The target was the L-tyrosine degradation gene cluster protein hmgX, from Eurotiales.

Target sequence: MASGTTIQPSRPSLTSNDSAVLQALFDAESSPSSAVAIDPSLSPFPEYLHISASDHESLKARELSIIRSLQSDDVSMDTITSAIRDLDALITEHPTYPSAYVNRAQALRLHIEKTAEASTDPEEAIFTPGNTESASRLFSDLGQAISLCTPRSPADPVSTVQARILADSHTHRGYLLLKAARLKKNANGNEMVGGPDKLRDMGPDQLEEMASRDFFFGGRYGNKVAQQLAVQTNPYAKMCGAIVKEALRKEVEGVI

Starting binder sequence: MRSRRNRAYLEAAKAILRELKERGSSLDEIIFAVAQMWDQLKRQGVSMADRIRIIREAAKELR

Computed backbone of the complex, before any changes:
């Protein structure tokens, strides 16, 4: 989900956490790709996900066989529906396998776009009433992939596999949130009537902030498009400028 | 002029972090805010040494 509460165990003293804040600051300063501790020597997944090397090879092969059929330009609805069902079974059997959630989210999006009416922008179909259940599942899947791959501490390294999943999932969710924000901003008489319930209740500025945060993390884990989008959607650029102008004005007036 | 501008940047950063603390923001939200303020300061020509000083001083609002 879009909430970050699952990765913050408690609200510690930030004096004790100054190194984590400074690490995030310096990571953003150097290079987004060099700021994250990606360690290629790590196993693809942390031990607490309980995915042995043997299980991983089996899961990869099974997952590939499911999603290969989805790569055709003219894939049928029956094929898409079958793939979603097969990913459902895979996730039921292996609920901590993060790749399957990413791929189910992509299959759900393909399903939504294939059912979109000709007059509907395919990228907006996810926010129509008929797709509310699929949209809710899609956002939940992206949130689960992120939750499973996000390190317990911001300073902990991640594997190359975790980084790719985090980059892709964050970037995908960020893009959808940005679409939702822009749809709401442009639709004074056309409220967003579909999509996940919680997103429908949020204002466009809140959705854009959430999108920007997802782009930030997607960029941090290596997605270069997300890096650019995080900058373009920065919620503090305008507010910071206005605060600075007002503070400078007060200093001039205070001298007088 | 640079010193006056840096004081204004510090007040802006403090205000942002104070609001985040009052709203009970998660660690990810705080990391995001700090990183984005850093980028904004960089784009406005604030030196790296000054950016570090500003952010460290503003971070005291999170205590």

All structures and outcomes described here came from computation, and none was measured in an experiment.

The first variant carried Arg23Lys in helix 1 of the binder, where the arginine formed a salt bridge with target Glu209. The calculation had no preference between it and the starting design, which remained the parent. Lysine kept the positive charge but found no stable partner on the target, suggesting that the salt bridge contributed little.

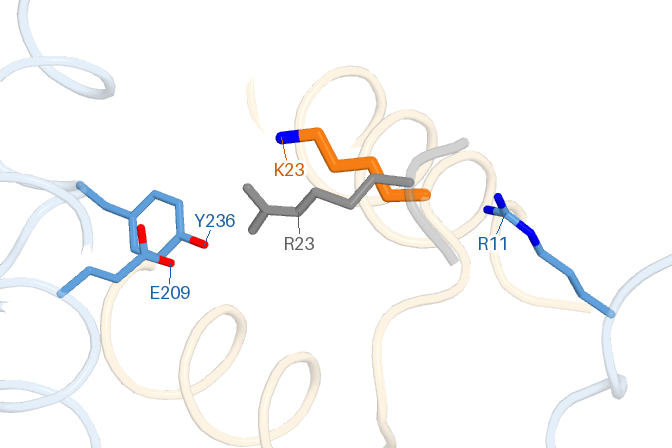
Arg23Lys with target Arg11, Glu209 and Tyr236; in the close-ups, the old side chain is gray, the new one orange and the target's residues blue. Only one of the repeated predictions is pictured each time, with dashes for its possible hydrogen bonds; some don't hold up in repeat predictions, and the text doesn't count them.

Ser25Thr changed a serine in the loop between binder helices 1 and 2 that had no lasting contact with the target. This variant was disfavored by the calculation and was dropped. It could not be placed on the target with confidence, so contacts offered no explanation. Possibly the branched threonine side chain suited the turn of the loop poorly.

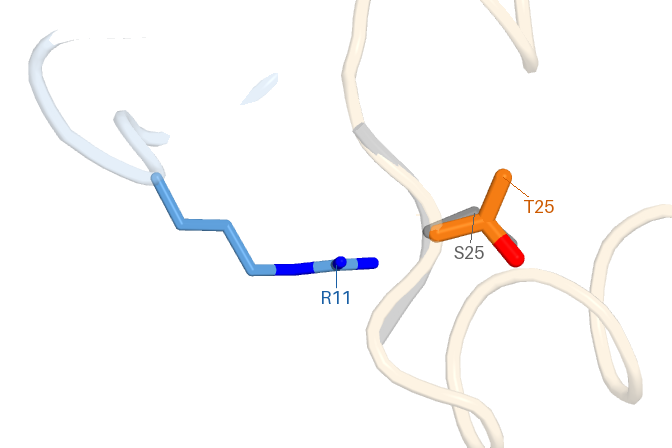
Ser25Thr, superimposed on the parent's pose, with target Arg11.

Arg5Met replaced an arginine in binder helix 1 that only grazed target Leu248. By the score, the variant was level with the parent, and it was not kept. The methionine packed against Leu248, a natural hydrophobic pairing, but binder Gln40 lost its contact with target Cys240, which may have offset any benefit.

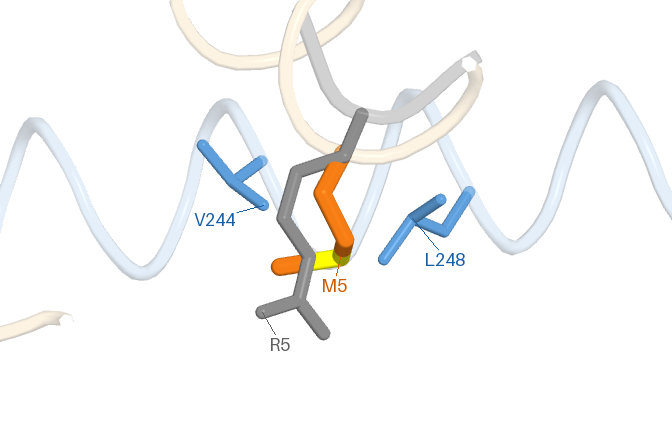
Arg5Met with target Val244 and Leu248.

Ser25Ala returned to the binder's loop serine, which lacked a stable target partner. The model rated the variant about as likely to bind as the parent, so serine stayed. Alanine made no lasting contact either. The hydroxyl therefore seemed dispensable, and the trouble with threonine more plausibly lay in its size or branching.

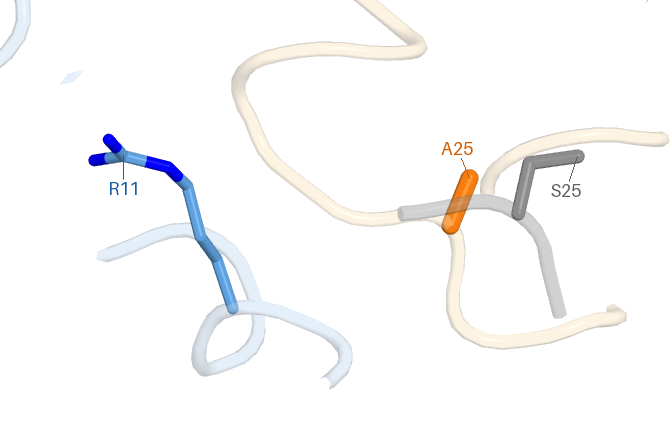
Ser25Ala with target Arg11.

Gln40Ala shortened a side chain in binder helix 2 that lay against target Ala237 and Cys240. The calculation favored this variant, and it became the parent. Ala40 packed against target Tyr236 and Cys240, and the binder shifted. In helix 1, Met1, Tyr9 and Ala12 gained contacts with target Glu251, Ile243 and Met239, respectively, while Arg4 lost its salt bridge to target Glu251 and Ala8 left target Val244. A small nonpolar residue probably let the binder settle better on this largely hydrophobic surface.

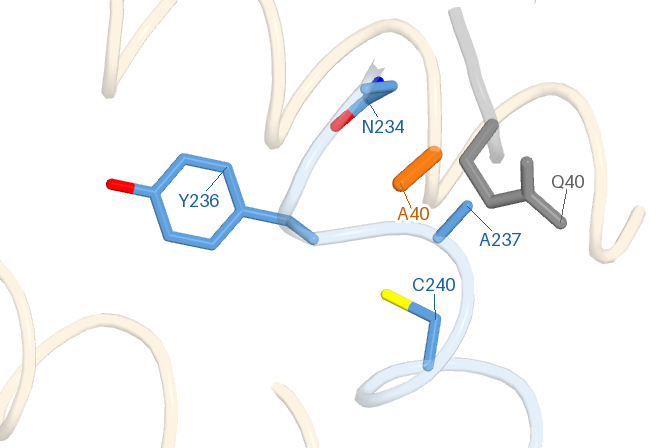
Gln40Ala with target Asn234, Tyr236, Ala237 and Cys240.

Near the end of binder helix 3, Leu62Phe enlarged a residue that lightly brushed target Leu14 and Leu22. The score was essentially unchanged, and leucine was retained. The ring rested on target Leu14, while a hydrogen bond between binder Gln36 and target Ser212 disappeared, so one interaction may simply have been traded for another.

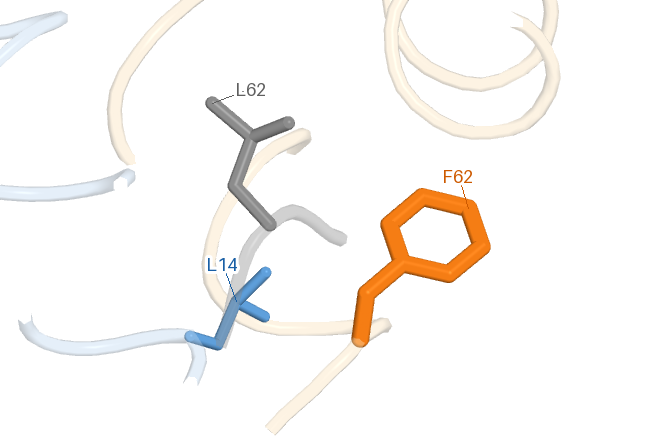
Leu62Phe with target Leu14, the parent superimposed on the variant's pose.

Leu27Ile altered the start of binder helix 2, where the leucine touched target Asp18 and Pro154. The variant was superior by the score and was carried forward. Isoleucine kept the Pro154 contact and met target Asn17 in place of Asp18, while binder Gln44 lost contact with target Val244. Since the two side chains are equal in size and similarly hydrophobic, the gain probably came from shape.

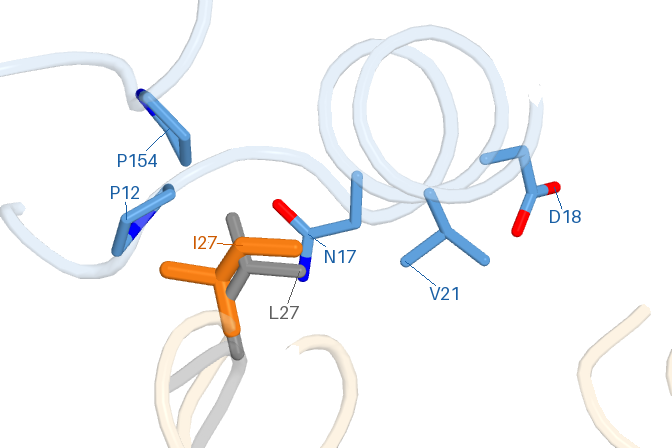
Leu27Ile with target Pro12, Asn17, Asp18, Val21 and Pro154.

At the next binder position, Asp28Met replaced an aspartate that rested against target Phe217. By the model, this variant was less likely to bind, and it was set aside. Methionine reached both target Phe217 and Pro154, and binder Tyr9 gained target Val244, but binder Arg4 and Arg43 lost their respective contacts with target Ala247 and Val231. Those losses, or the removal of a negative charge, may have outweighed the added hydrophobic packing.

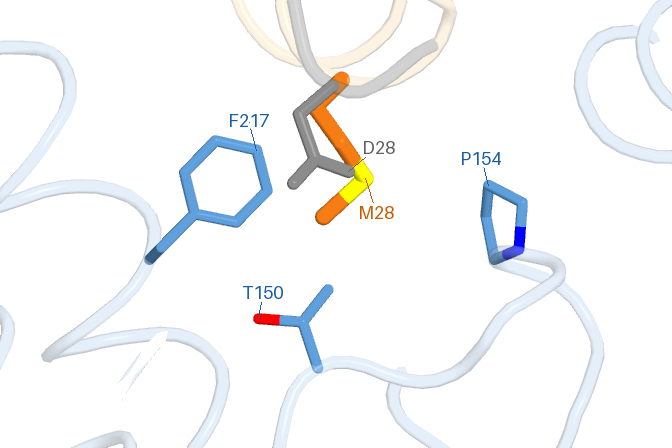
Asp28Met with target Thr150, Pro154 and Phe217.

Phe32Tyr+Gln36Met changed two residues on one face of binder helix 2. Phe32 had packed against target Ser212, Arg213, Phe216 and Pro235. Gln36 had touched target Asn234 and Tyr236, with a hydrogen bond to the backbone of target Ala230 and another from its own backbone to Asn234. The pair was favored by the calculation and entered the parent.

The binder shifted, and Tyr32 gave up target Pro235 but added a hydrogen bond to target Ser212. Met36 kept the glutamine's contacts except the bond to target Ala230. Elsewhere, binder Tyr9 gained target Val244, binder Arg43 hydrogen-bonded to the backbone of target Val231, and binder Arg4 no longer sat near the like charge of target Lys250. Better seating and less repulsion were plausible causes, but this variant alone could not separate the two substitutions.

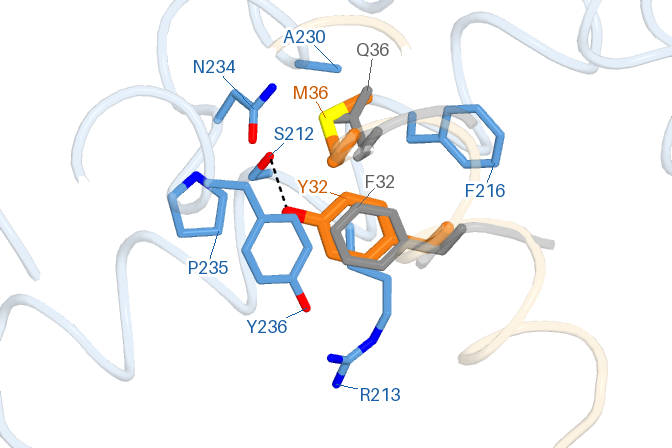
Phe32Tyr+Gln36Met with target Ser212, Arg213, Phe216, Ala230, Asn234, Pro235 and Tyr236.

Tyr9Phe removed the hydroxyl from a ring in binder helix 1 that lay on target Cys240, Ile243 and Val244. The model judged the variant more likely to bind, making it the new parent. Phenylalanine touched the same residues. This nonpolar patch probably preferred a plain ring, because burying a hydroxyl without a hydrogen-bond partner is costly.

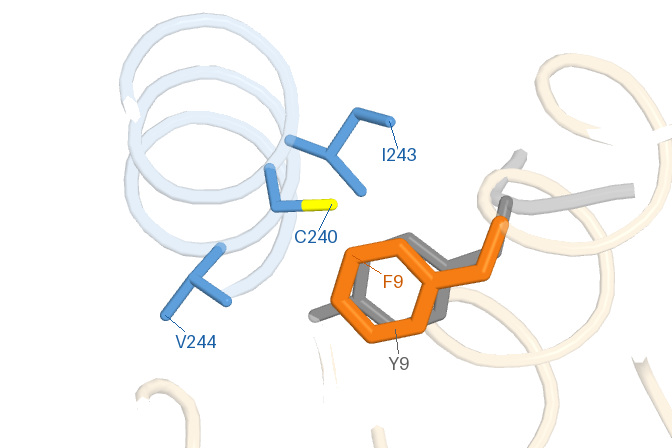
Tyr9Phe with target Cys240, Ile243 and Val244.

Ala33Phe put a large ring in binder helix 2, where the alanine touched target Tyr236. It proved superior by the score and was adopted. Phe33 also packed against Tyr236, while binder Met37 moved from that tyrosine to target Met239 and Cys240, and binder Ala40 gained target Ala237. The ring likely covered the tyrosine more fully and steered Met37 toward the neighboring hydrophobic surface.

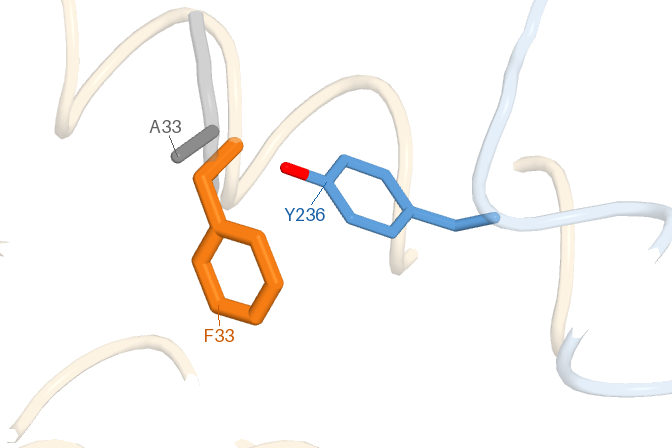
Ala33Phe with target Tyr236.

Gln44Glu introduced a negative charge late in binder helix 2, at a glutamine that contacted target Cys240 and Val244. The calculation neither favored nor disfavored it, and the parent stood. Glutamate kept both contacts and added a hydrogen bond to the backbone of target Gly241. Binder Ile31 also reached target Ala24, and binder Arg63 formed a salt bridge with target Asp18. The cost of placing a charge against nonpolar residues may have canceled these gains.

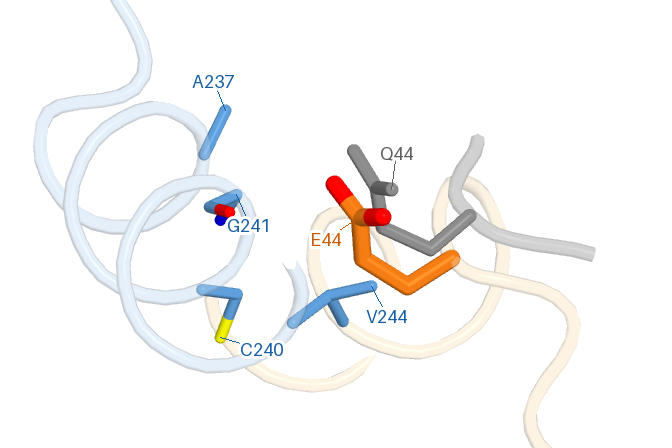
Gln44Glu with target Ala237, Cys240, Gly241 and Val244.

In binder helix 3, Met48Lys replaced a methionine in marginal contact with target Glu29. The variant scored about the same as the parent and was not taken forward. Lysine made a salt bridge with that glutamate, and binder Ala35 gained target Pro32. Exposed salt bridges often yield little because water competes for both charges, which may have been the case here.

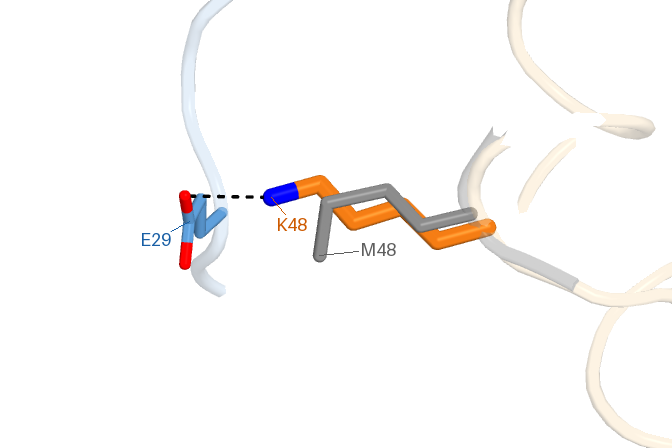
Met48Lys with target Glu29.

Glu22Arg reversed the charge of a residue in binder helix 1 that had no persistent target contact. Predicted binding was about equally likely either way, and glutamate was kept. Arginine found no partner either, so the position probably lay too far from the target for its charge to matter.

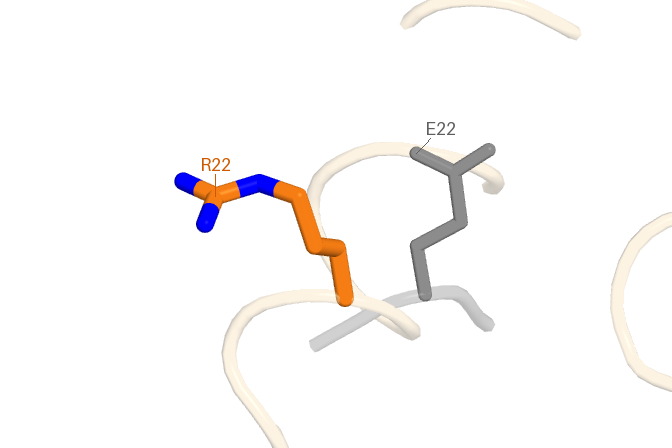
Glu22Arg, with no target residue near enough to be drawn.

Ile55Leu reshaped a side chain in binder helix 3 that packed against target Leu25. The score did not distinguish the variant from the parent, which was retained. Leucine lay against target Phe26 instead, and binder Ile27, Ile31 and Ala59 gained target Leu22, Leu25 and Phe26, respectively. This hydrophobic surface seemed to accept either packing arrangement.

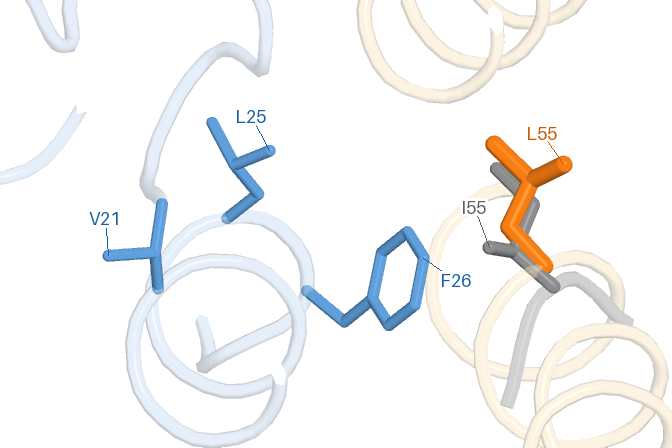
Ile55Leu with target Val21, Leu25 and Phe26.

Ala35Ser added a hydroxyl in binder helix 2, where the alanine sat against target Phe216. The calculation was indifferent to the substitution, so alanine remained. Serine held the same contact, and binder Arg4 gained a hydrogen bond to the backbone of target Val255 and packing against target Ile256. Either small side chain apparently fitted beside the ring.

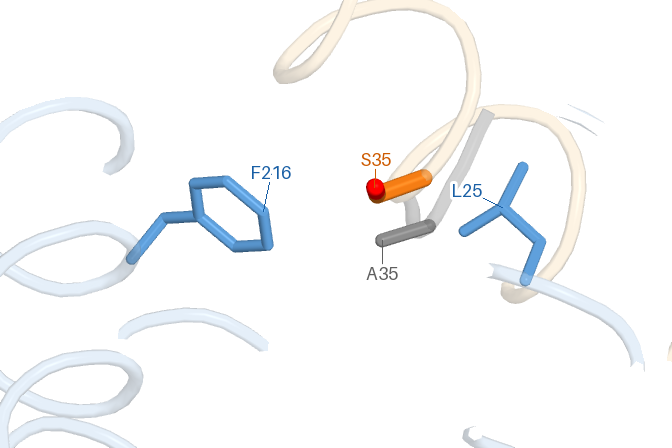
Ala35Ser with target Leu25 and Phe216.

Tyr32Phe restored the binder's original residue in place of a tyrosine that hydrogen-bonded to target Ser212 and packed against target Ser212, Arg213 and Phe216. The two designs were comparable by the score, and tyrosine stayed. Phenylalanine lost the hydrogen bond, kept the packing and regained target Pro235. Binder Met37 exchanged target Cys240 for Tyr236, and binder Ala40 and Arg43 both left target Ala237. Because the hydroxyl mattered little here, Gln36Met was the likelier source of the earlier pair's gain, although the parent had changed in between.

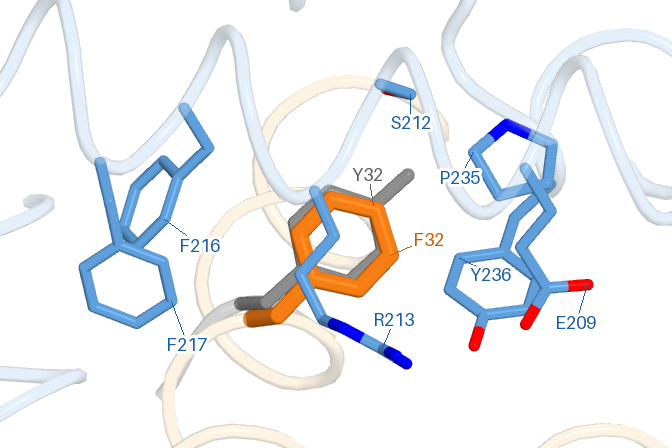
Tyr32Phe with target Glu209, Ser212, Arg213, Phe216, Phe217, Pro235 and Tyr236.

Ile52Asn placed a polar residue in binder helix 3, where the isoleucine just reached target Glu29. The model found the variant about as likely to bind as the parent, and it was not adopted. Asparagine only skimmed target Ala28 and Glu29. Binder Ile27 gained target Leu14 and Leu22, and binder Ala35 gained target Ser33, whereas binder Glu29 lost its salt bridge to target Arg213 and binder Ala40 left target Ala237. The position was probably too peripheral to need a hydrophobic residue.

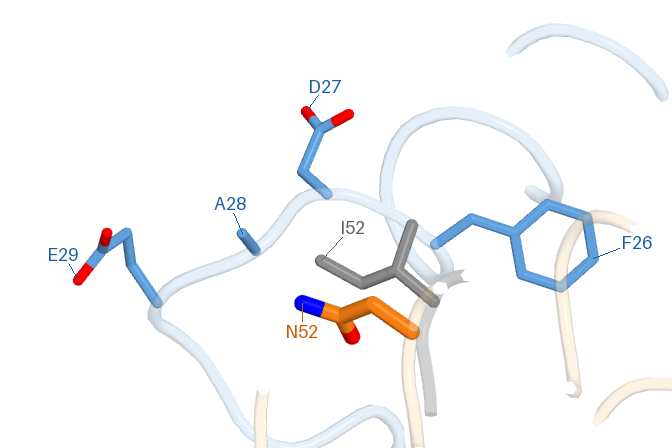
Ile52Asn with target Phe26, Asp27, Ala28 and Glu29.

The best design overall carried Tyr9Phe+Leu27Ile+Phe32Tyr+Ala33Phe+Gln36Met+Gln40Ala. It was far superior to the starting design by the score, and its interface was predicted with confidence.

Final binder sequence: MRSRRNRAFLEAAKAILRELKERGSSIDEIIYFVAMMWDALKRQGVSMADRIRIIREAAKELR

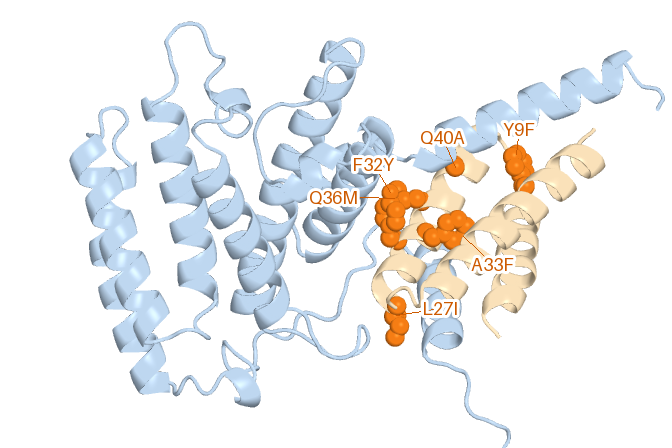
The whole final complex, with the target in pale blue, the binder in pale orange and the side chains that differ from the start as orange spheres.

The predictions favored a binder with well-fitted nonpolar side chains along the target helix from Tyr236 to Val244. Binder helix 2 carried most of the interface, with an aromatic ring at position 33 against target Tyr236, a small residue at 40 against target Tyr236, Ala237 and Cys240, and probably methionine rather than glutamine at 36. From helix 1, a ring without a hydroxyl was preferred at position 9, facing target Cys240, Ile243 and Val244. Toward the start of helix 2, isoleucine was preferred to leucine at 27, beside target Pro154. Around target Phe216, either phenylalanine or tyrosine served at binder position 32, and either alanine or serine at 35. Binder Val34, Trp38, Ile55 and Ala59 covered a second hydrophobic patch around target Val21 and Leu25, although only position 55 was varied among them.

The substitutions to avoid, by the calculation, were threonine at binder loop position 25 and methionine in place of binder Asp28. Adding or removing salt bridges at the edge of the interface made little predicted difference, and extra contacts alone did not reliably help. The model responded most favorably to side-chain size, shape and polarity at positions that already lay against the target.